# Fitting a nanobody to a head-tail adaptor protein

How does a binder grip a surface where charged groups, exposed backbone and greasy side chains lie side by side? Covering the greasy parts is favorable, but every polar group taken from water needs a new partner. That is the problem posed by the strands and loops of our target, a head-tail adaptor protein from Streptomycetaceae.

Target sequence: MALFNDQIEIHRAPLVTDDYGKHRDWDNATVVWSGRGAGVPYRRTEKPDEATRETSVRRATCYLPGDVAVDSADRILFQGRAWSPEGDAWKWKLGSRQYTMLNVRTVTK

Starting nanobody: QVQLVESGGGMVQPGGSLRLSCAASGFTFSNQVIHWVRRAPGKGPEWVSTILVTPDNTYYADSVKGRFTISRDNAKNTLYLQMNSLKPEDTALYYCAKGRTQFEFEIEKFPYWGQGTQVTVSS

The two are predicted to dock like this:
Amino acid sequence: MALFNDQIEIHRAPLVTDDYGKHRDWDNATVVWSGRGAGVPYRRTEKPDEATRETSVRRATCYLPGDVAVDSADRILFQGRAWSPEGDAWKWKLGSRQYTMLNVRTVTK
Amino acid sequence: QVQLVESGGGMVQPGGSLRLSCAASGFTFSNQVIHWVRRAPGKGPEWVSTILVTPDNTYYADSVKGRFTISRDNAKNTLYLQMNSLKPEDTALYYCAKGRTQFEFEIEKFPYWGQGTQVTVSS
Repeated sequence: MALFNDQIEIHRAPLVTDDYGKHRDWDNATVVWSGRGAGVPYRRTEKPDEATRETSVRRATCYLPGDVAVDSADRILFQGRAWSPEGDAWKWKLGSRQYTMLNVRTVTK
Repeated sequence: QVQLVESGGGMVQPGGSLRLSCAASGFTFSNQVIHWVRRAPGKGPEWVSTILVTPDNTYYADSVKGRFTISRDNAKNTLYLQMNSLKPEDTALYYCAKGRTQFEFEIEKFPYWGQGTQVTVSS
């Protein structure tokens, strides 16, 4: 079992529609969850476009205590990096405790 | 226009303490990730500490853990670095710095820096 030693923040920005289309307004983002959890890196599964384009992309499984609502457009900060969700979050029990889990990849820009 | 202004540096003896301040303006301070970086004579920039938007979410370089404490006061738009048990190796020009967004952590790419405040630790 991994120790929950990572300090984690989840940021969410409002969706704004303007003359240039829909986008997230990160200047007005809020922290929707923070706490101690675990980010556990893993080796990526080979994808053709990633194999040809990105050598610096990192992936992790993020374990958050409790029932945490994560939006696919959220950004997660831990281990000195910004991360984006990759796929849907799911729930997992370890003993009597519930966790929210999600796969994440680095925000390269 | 983003402004960061450091203050609180000075000369202290080994084992002494200083508290640095960084006054911020020109951006929404409360939702930004801010860093302390130092540059010792003849060396490149060295990351010292980072504070996330949630003030309890703090990170430290191994060389300063347990001695330095980063904090922020969002009401005053001010970042702090409390430096205790100072050593001669802590002698440096100390900067506060930020990325373009709250999601940038690579200090060599930061566009916004203060002018720095000098900390000198010697007998």

All structures and binding effects here are computed, not measured. Each chain is numbered sequentially, without antibody numbering. Mutations are always in the binder, and each variant is made from the working design, the best so far.

## The aromatic residues and their neighbors

In the binder's CDR3 loop, F105 rests against target L77, G80 and R81. How does F105W change affinity?

Prediction: It probably lowers it. No reliable binding pose emerges, perhaps because the larger ring does not fit. F105 stays.

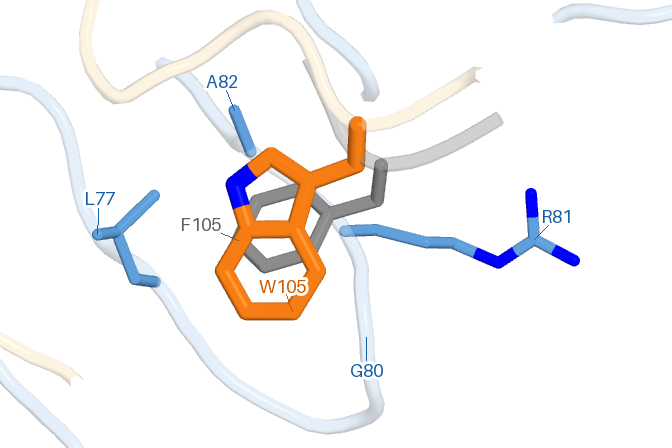
F105W beside target L77, G80, R81 and A82, with the old side chain gray, the new one orange and the target blue. Throughout, dashed lines are the polar contacts of just the one model drawn; the text counts only contacts that most of the models share.

In CDR2, Y59 hydrogen-bonds to the backbone of target Q7. Which binds more tightly, the Y59W variant or the working design?

Prediction: The variant, so Y59W is carried forward. Tryptophan lies against target L77, F78 and G80, and burying this nonpolar patch plausibly outweighs small losses elsewhere in CDR2.

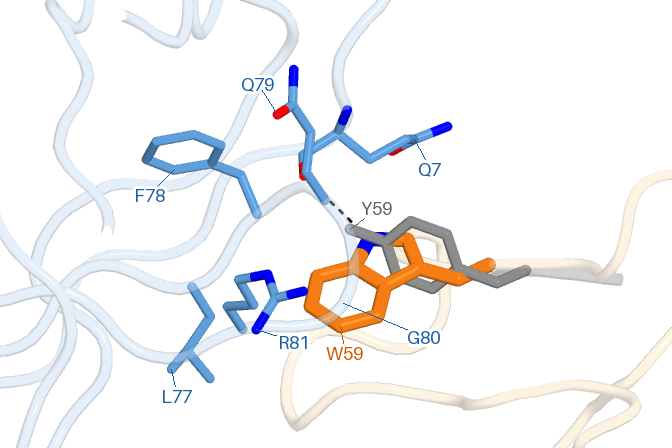
Y59W with target Q7, L77, F78 and G80.

Binder V53 touches target H11 and V31 while its backbone bonds to target E9. Does V53H weaken or strengthen binding?

Prediction: It weakens it greatly, leaving no convincing pose. A rigid, polar ring may be a poor fit where valine sits.

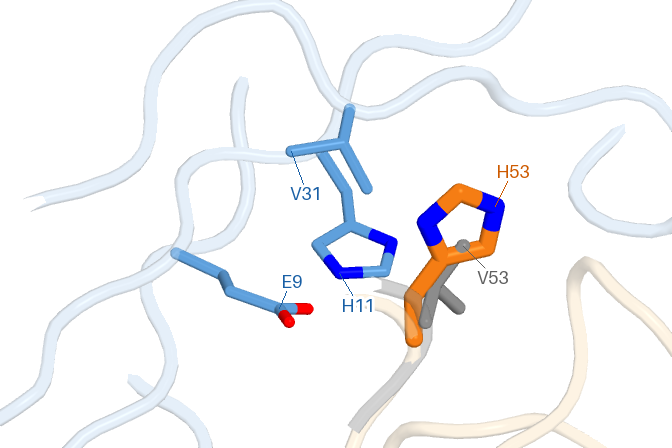
V53H with target E9, H11 and V31.

CDR3's F103 nestles among target H11, W26, R75, L77 and A82. What does F103Y do to affinity?

Prediction: It probably raises it, and Y103 joins the working design. The ring keeps its neighbors and adds a hydrogen bond to target H11, the likely source of the gain.

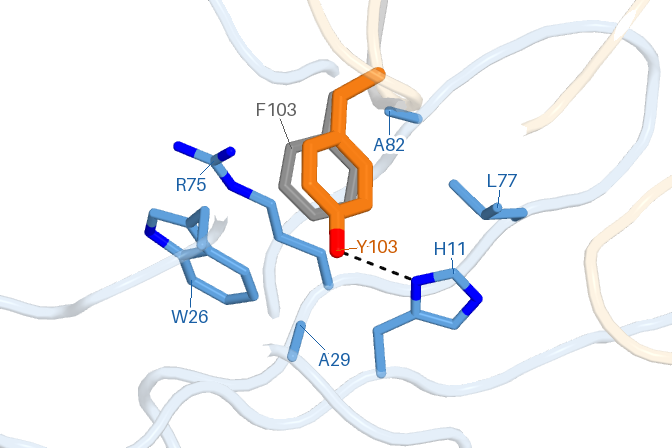
F103Y among target H11, W26, R75, L77 and A82.

## Contacts across the three loops

CDR1's N31 bonds to the backbone of target D27, while binder Y103 and F105 share target L77 and A82. Which binds more tightly, a variant with N31K, Y103T and F105Y, or the working design?

Prediction: The working design, by far. K31 loses the bond, T103 reaches only target W26 and R75, and Y105 only target R81. Uncovering the nonpolar patch may be costly, though no single mutation can be blamed.

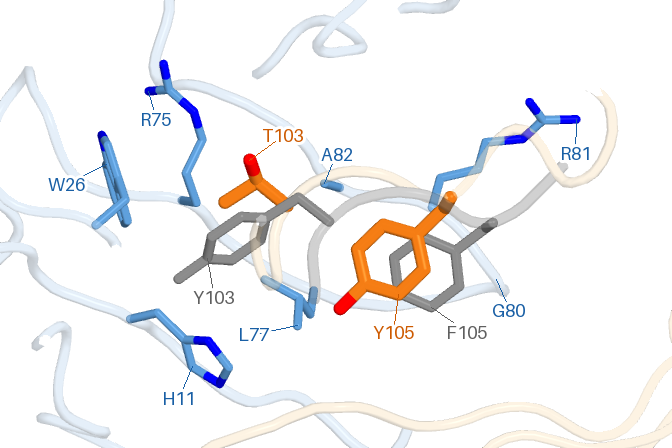
Y103T and F105Y with target W26, R75, L77 and R81.

Binder T54 bonds to target E9, binder Q102 to the backbone of target W26, and F105 covers target L77. Do T54F, Q102Y and F105E together weaken or strengthen binding?

Prediction: They weaken it sharply. Both new rings find contacts, but E105 hardly meets the target, and binder Y103 loses target H11 and L77. A charge on the greasy patch is one possible cause.

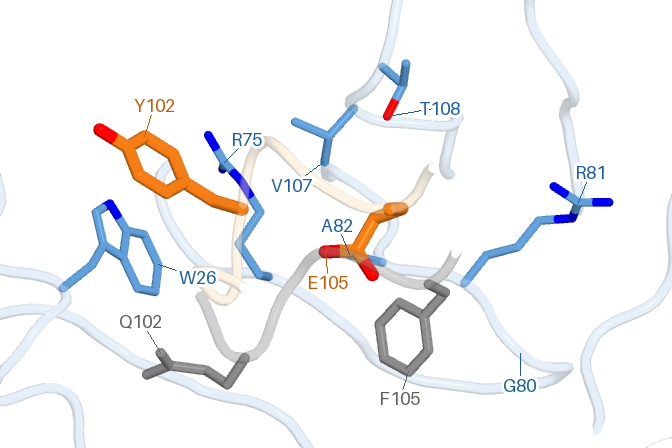
F105E and Q102Y with target W26, R81, A82 and T108.

Now take N31Y, T54M and W59Q, replacing residues that bond to target D27, E9 and Q7, respectively. How does affinity change?

Prediction: It probably falls. Q59 leaves the tryptophan's patch and bonds to target R53, while framework W47 meets target E50, A51 and R53. These new partners suggest a shifted binding pose.

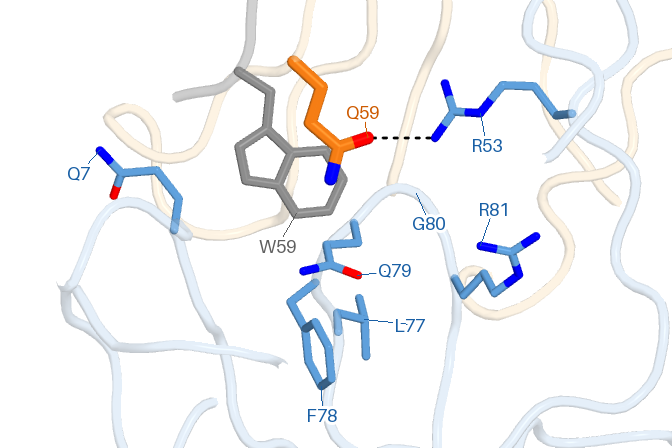
W59Q with target Q7, R53, L77 and F78.

## Around the target's E9 and H11

Binder T54 bonds to target E9 through both backbone and hydroxyl, and touches target S34. Which binds more tightly, the T54V variant or the working design?

Prediction: Neither; they look equivalent, and T54 stays. Valine keeps the backbone bond and leans on target E9 and V31, which may offset the lost hydroxyl.

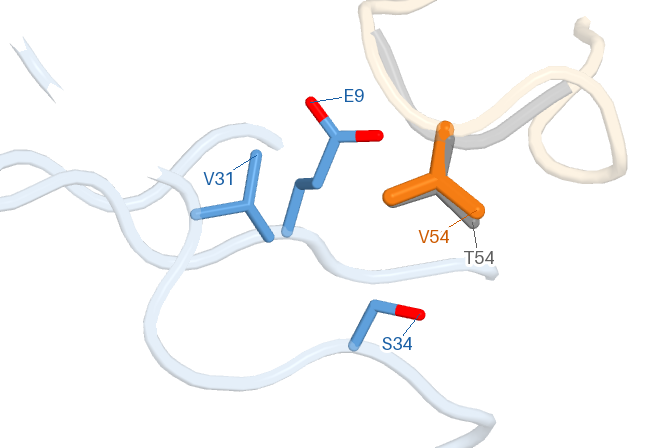
T54V with target E9, V31 and S34.

Binder Y103 bonds to target H11 and lies against W26 and R75. Does Y103R weaken or strengthen binding?

Prediction: It weakens it severely, with no dependable pose. Arginine removes the ring and would bring positive charge near target R75, both plausible penalties.

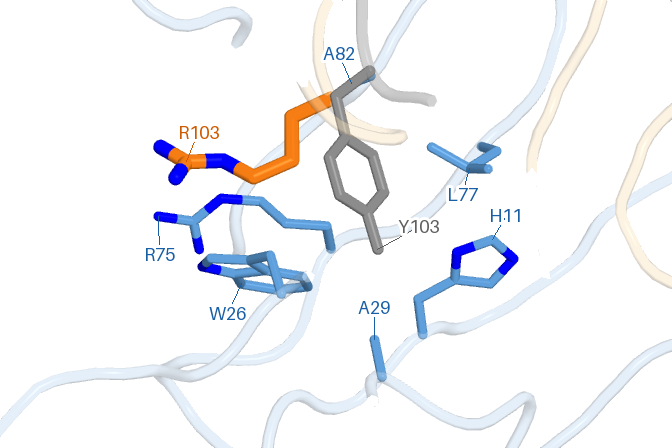
Y103R with target H11, W26 and R75.

In CDR2, T54 and N57 bond to target E9, N57 also bonds to the backbone of target I8, and D56 grazes target Q7. How do T54V, D56L and N57S together change affinity?

Prediction: They probably raise it, and all three are kept. S57 bonds to target Q7, E9 and S34, while L56 remains peripheral. Since T54V alone looks neutral, serine's bonds are an appealing explanation, but its effect is not isolated.

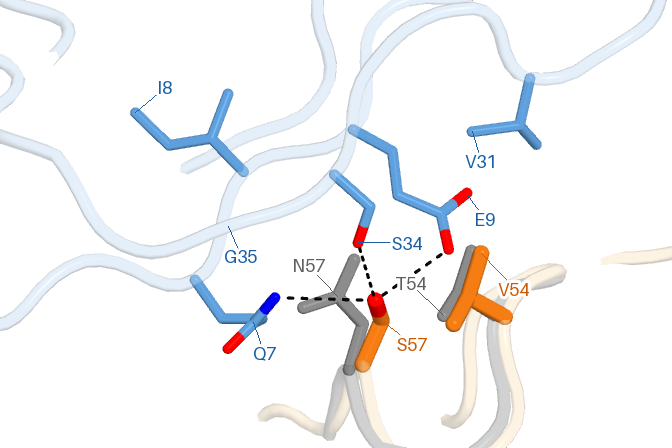
N57S and T54V with target Q7, E9, V31 and S34.

Binder I34 has no lasting target contact, L56 skims target Q7, and Q102 bonds to the backbone of target W26. Which binds more tightly, a variant with I34M, L56S and Q102R, or the working design?

Prediction: The variant, which becomes the working design. R102 bonds to target H11 and the backbones of D27 and A29, as suits a long side chain with several hydrogen-bond donors. M34 and S56 add no contacts, though they could contribute indirectly.

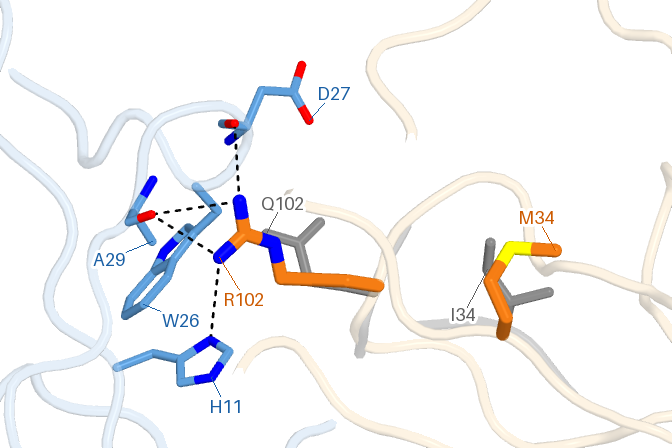
Q102R and I34M with target H11, W26, D27 and A29.

Binder V53 now touches target V31, its backbone still bonded to target E9. Does V53L weaken or strengthen binding?

Prediction: Neither; binding holds steady, so V53 remains. Leucine preserves both contacts and reaches target H11. The position seems to tolerate a larger aliphatic group much better than histidine.

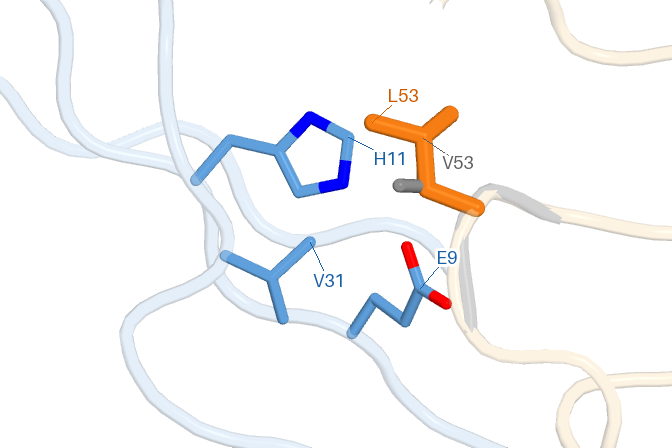
V53L with target E9, H11 and V31.

## Around the target's L77

Binder W59 covers target L77, F78 and G80 and bonds to the backbone of target Q7. How does W59N change affinity?

Prediction: It probably lowers it. Asparagine merely brushes target Q79 and G80, and appears too small and polar to cover the patch.

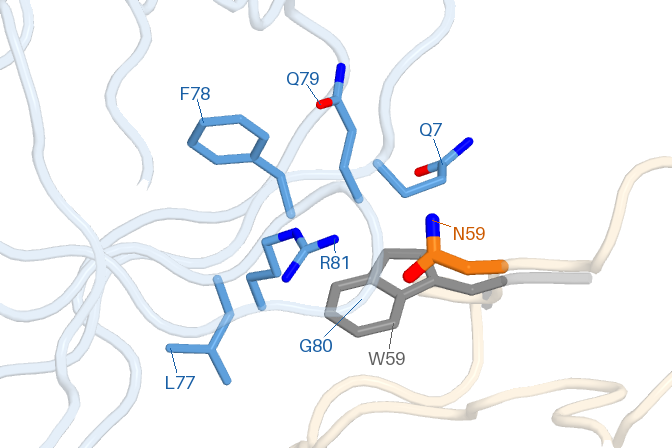
W59N with target Q7, L77, F78, Q79 and G80.

Binder S56 grazes target Q7, W59 covers target L77, and Y103 bonds to target H11. Which binds more tightly, a variant with S56N, W59Y and Y103F, or the working design?

Prediction: The working design, by a wide margin. Y59 bonds to target backbone but misses L77, and F103 cannot bond to target H11. Undoing two earlier gains together likely explains the drop.

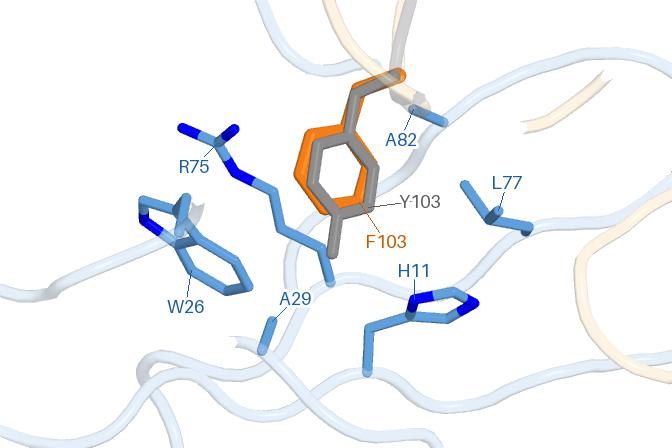
Y103F with target H11, W26, R75 and L77.

Y103's ring contacts target H11, W26, R75, L77 and A82. Does Y103S weaken or strengthen binding?

Prediction: It weakens it. Serine bonds to target R75 but gives up the ring's packing, suggesting that a hydroxyl alone is not enough.

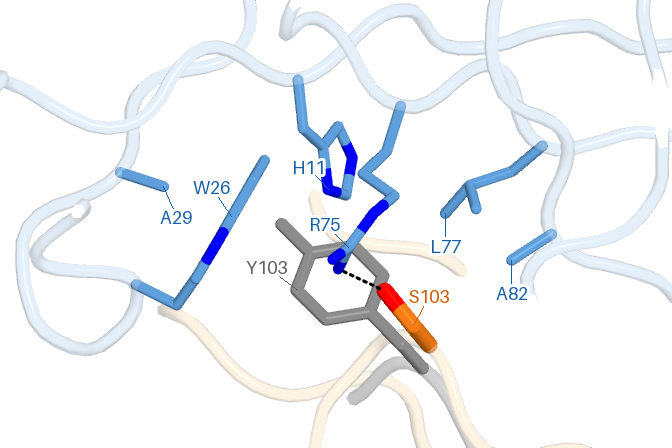
Y103S with target H11, W26, R75 and L77.

Binder N31 now only skims target D27, whereas W59 covers its patch and R102 bonds to target H11, D27 and A29. What do N31H, W59T and R102N do to affinity?

Prediction: They probably reduce it. H31 finds no stable partner, and T59 and N102 make only glancing contacts. Lost packing and lost hydrogen bonds may both matter.

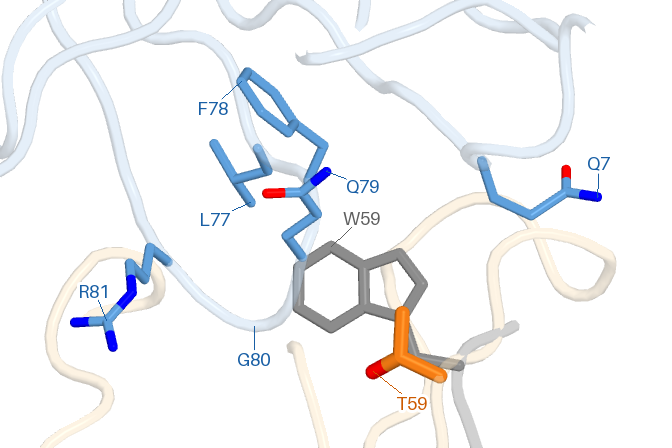
W59T with target L77, F78, Q79 and G80.

## CDR2 along the target's strands

Binder L52 and S57 both touch target E9, S57 with a hydrogen bond, and W59 lies over target L77. Which binds more tightly, a variant with L52I, S57R and W59I, or the working design?

Prediction: The working design, by a long way. The variant has no trustworthy pose, so contacts cannot explain the result. Crowding at 57 and the missing ring at 59 are possibilities.

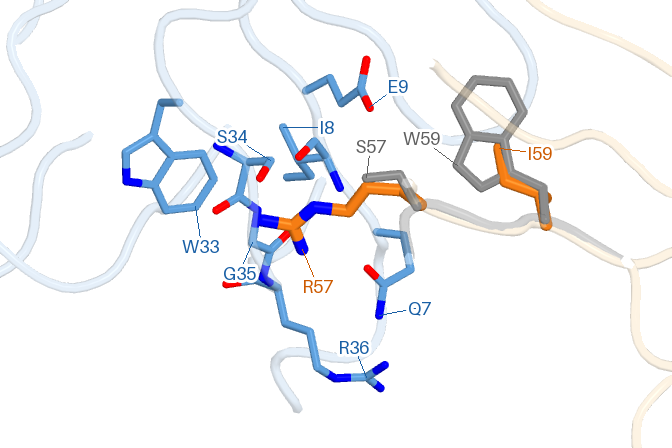
W59I and S57R, laid onto the working design's pose, with target Q7, E9 and S34.

Binder L52 rests against target E9. Does L52D weaken or strengthen binding?

Prediction: It weakens it drastically, and no credible pose remains. Aspartate would put one negative charge beside another, so repulsion is a likely cause.

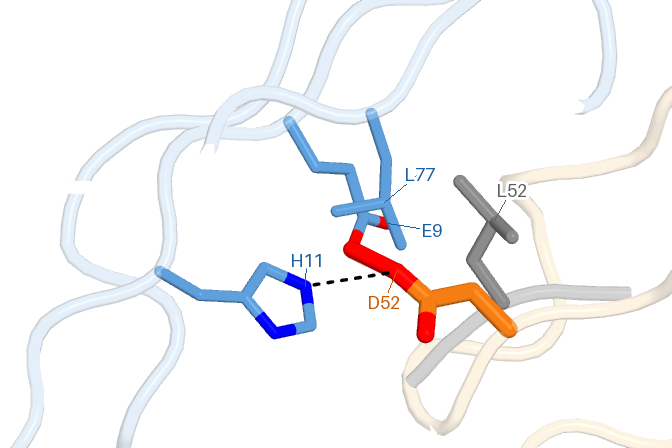
L52D with target E9, H11 and L77.

## What this target wants

The best design carries I34M, T54V, D56S, N57S, Y59W, Q102R and F103Y. Its interface is modelled with confidence, and it is predicted to bind far better than the starting nanobody.

Final sequence: QVQLVESGGGMVQPGGSLRLSCAASGFTFSNQVMHWVRRAPGKGPEWVSTILVVPSSTWYADSVKGRFTISRDNAKNTLYLQMNSLKPEDTALYYCAKGRTRYEFEIEKFPYWGQGTQVTVSS

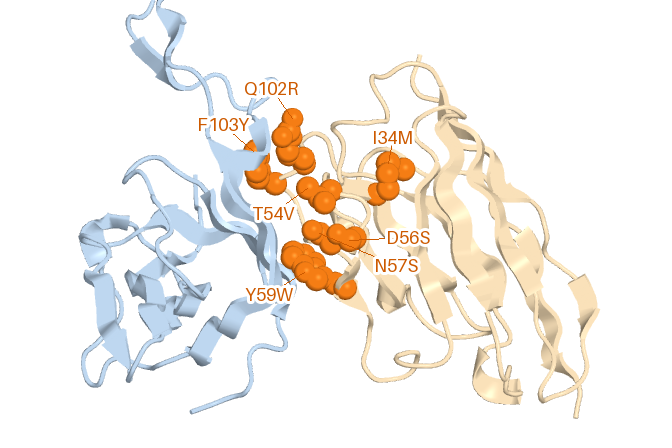
The final complex, with the target pale blue, the binder pale orange and side chains that differ from the start as orange spheres.

The predictions favor three binder rings around target L77: tryptophan at 59, phenylalanine at 105, and tyrosine at 103, which also bonds to target H11. Near target E9, they favor leucine at binder position 52, valine or leucine at 53, and valine or threonine at 54, with the backbones of 53 and 54 bonding to the glutamate. Serine at 57 and arginine at 102 supply further hydrogen bonds, though both gain their support only in combination with other mutations.

They disfavor an acid at binder position 52, histidine at 53, arginine at 103, tryptophan at 105, and small polar replacements for the rings at 59 and 103.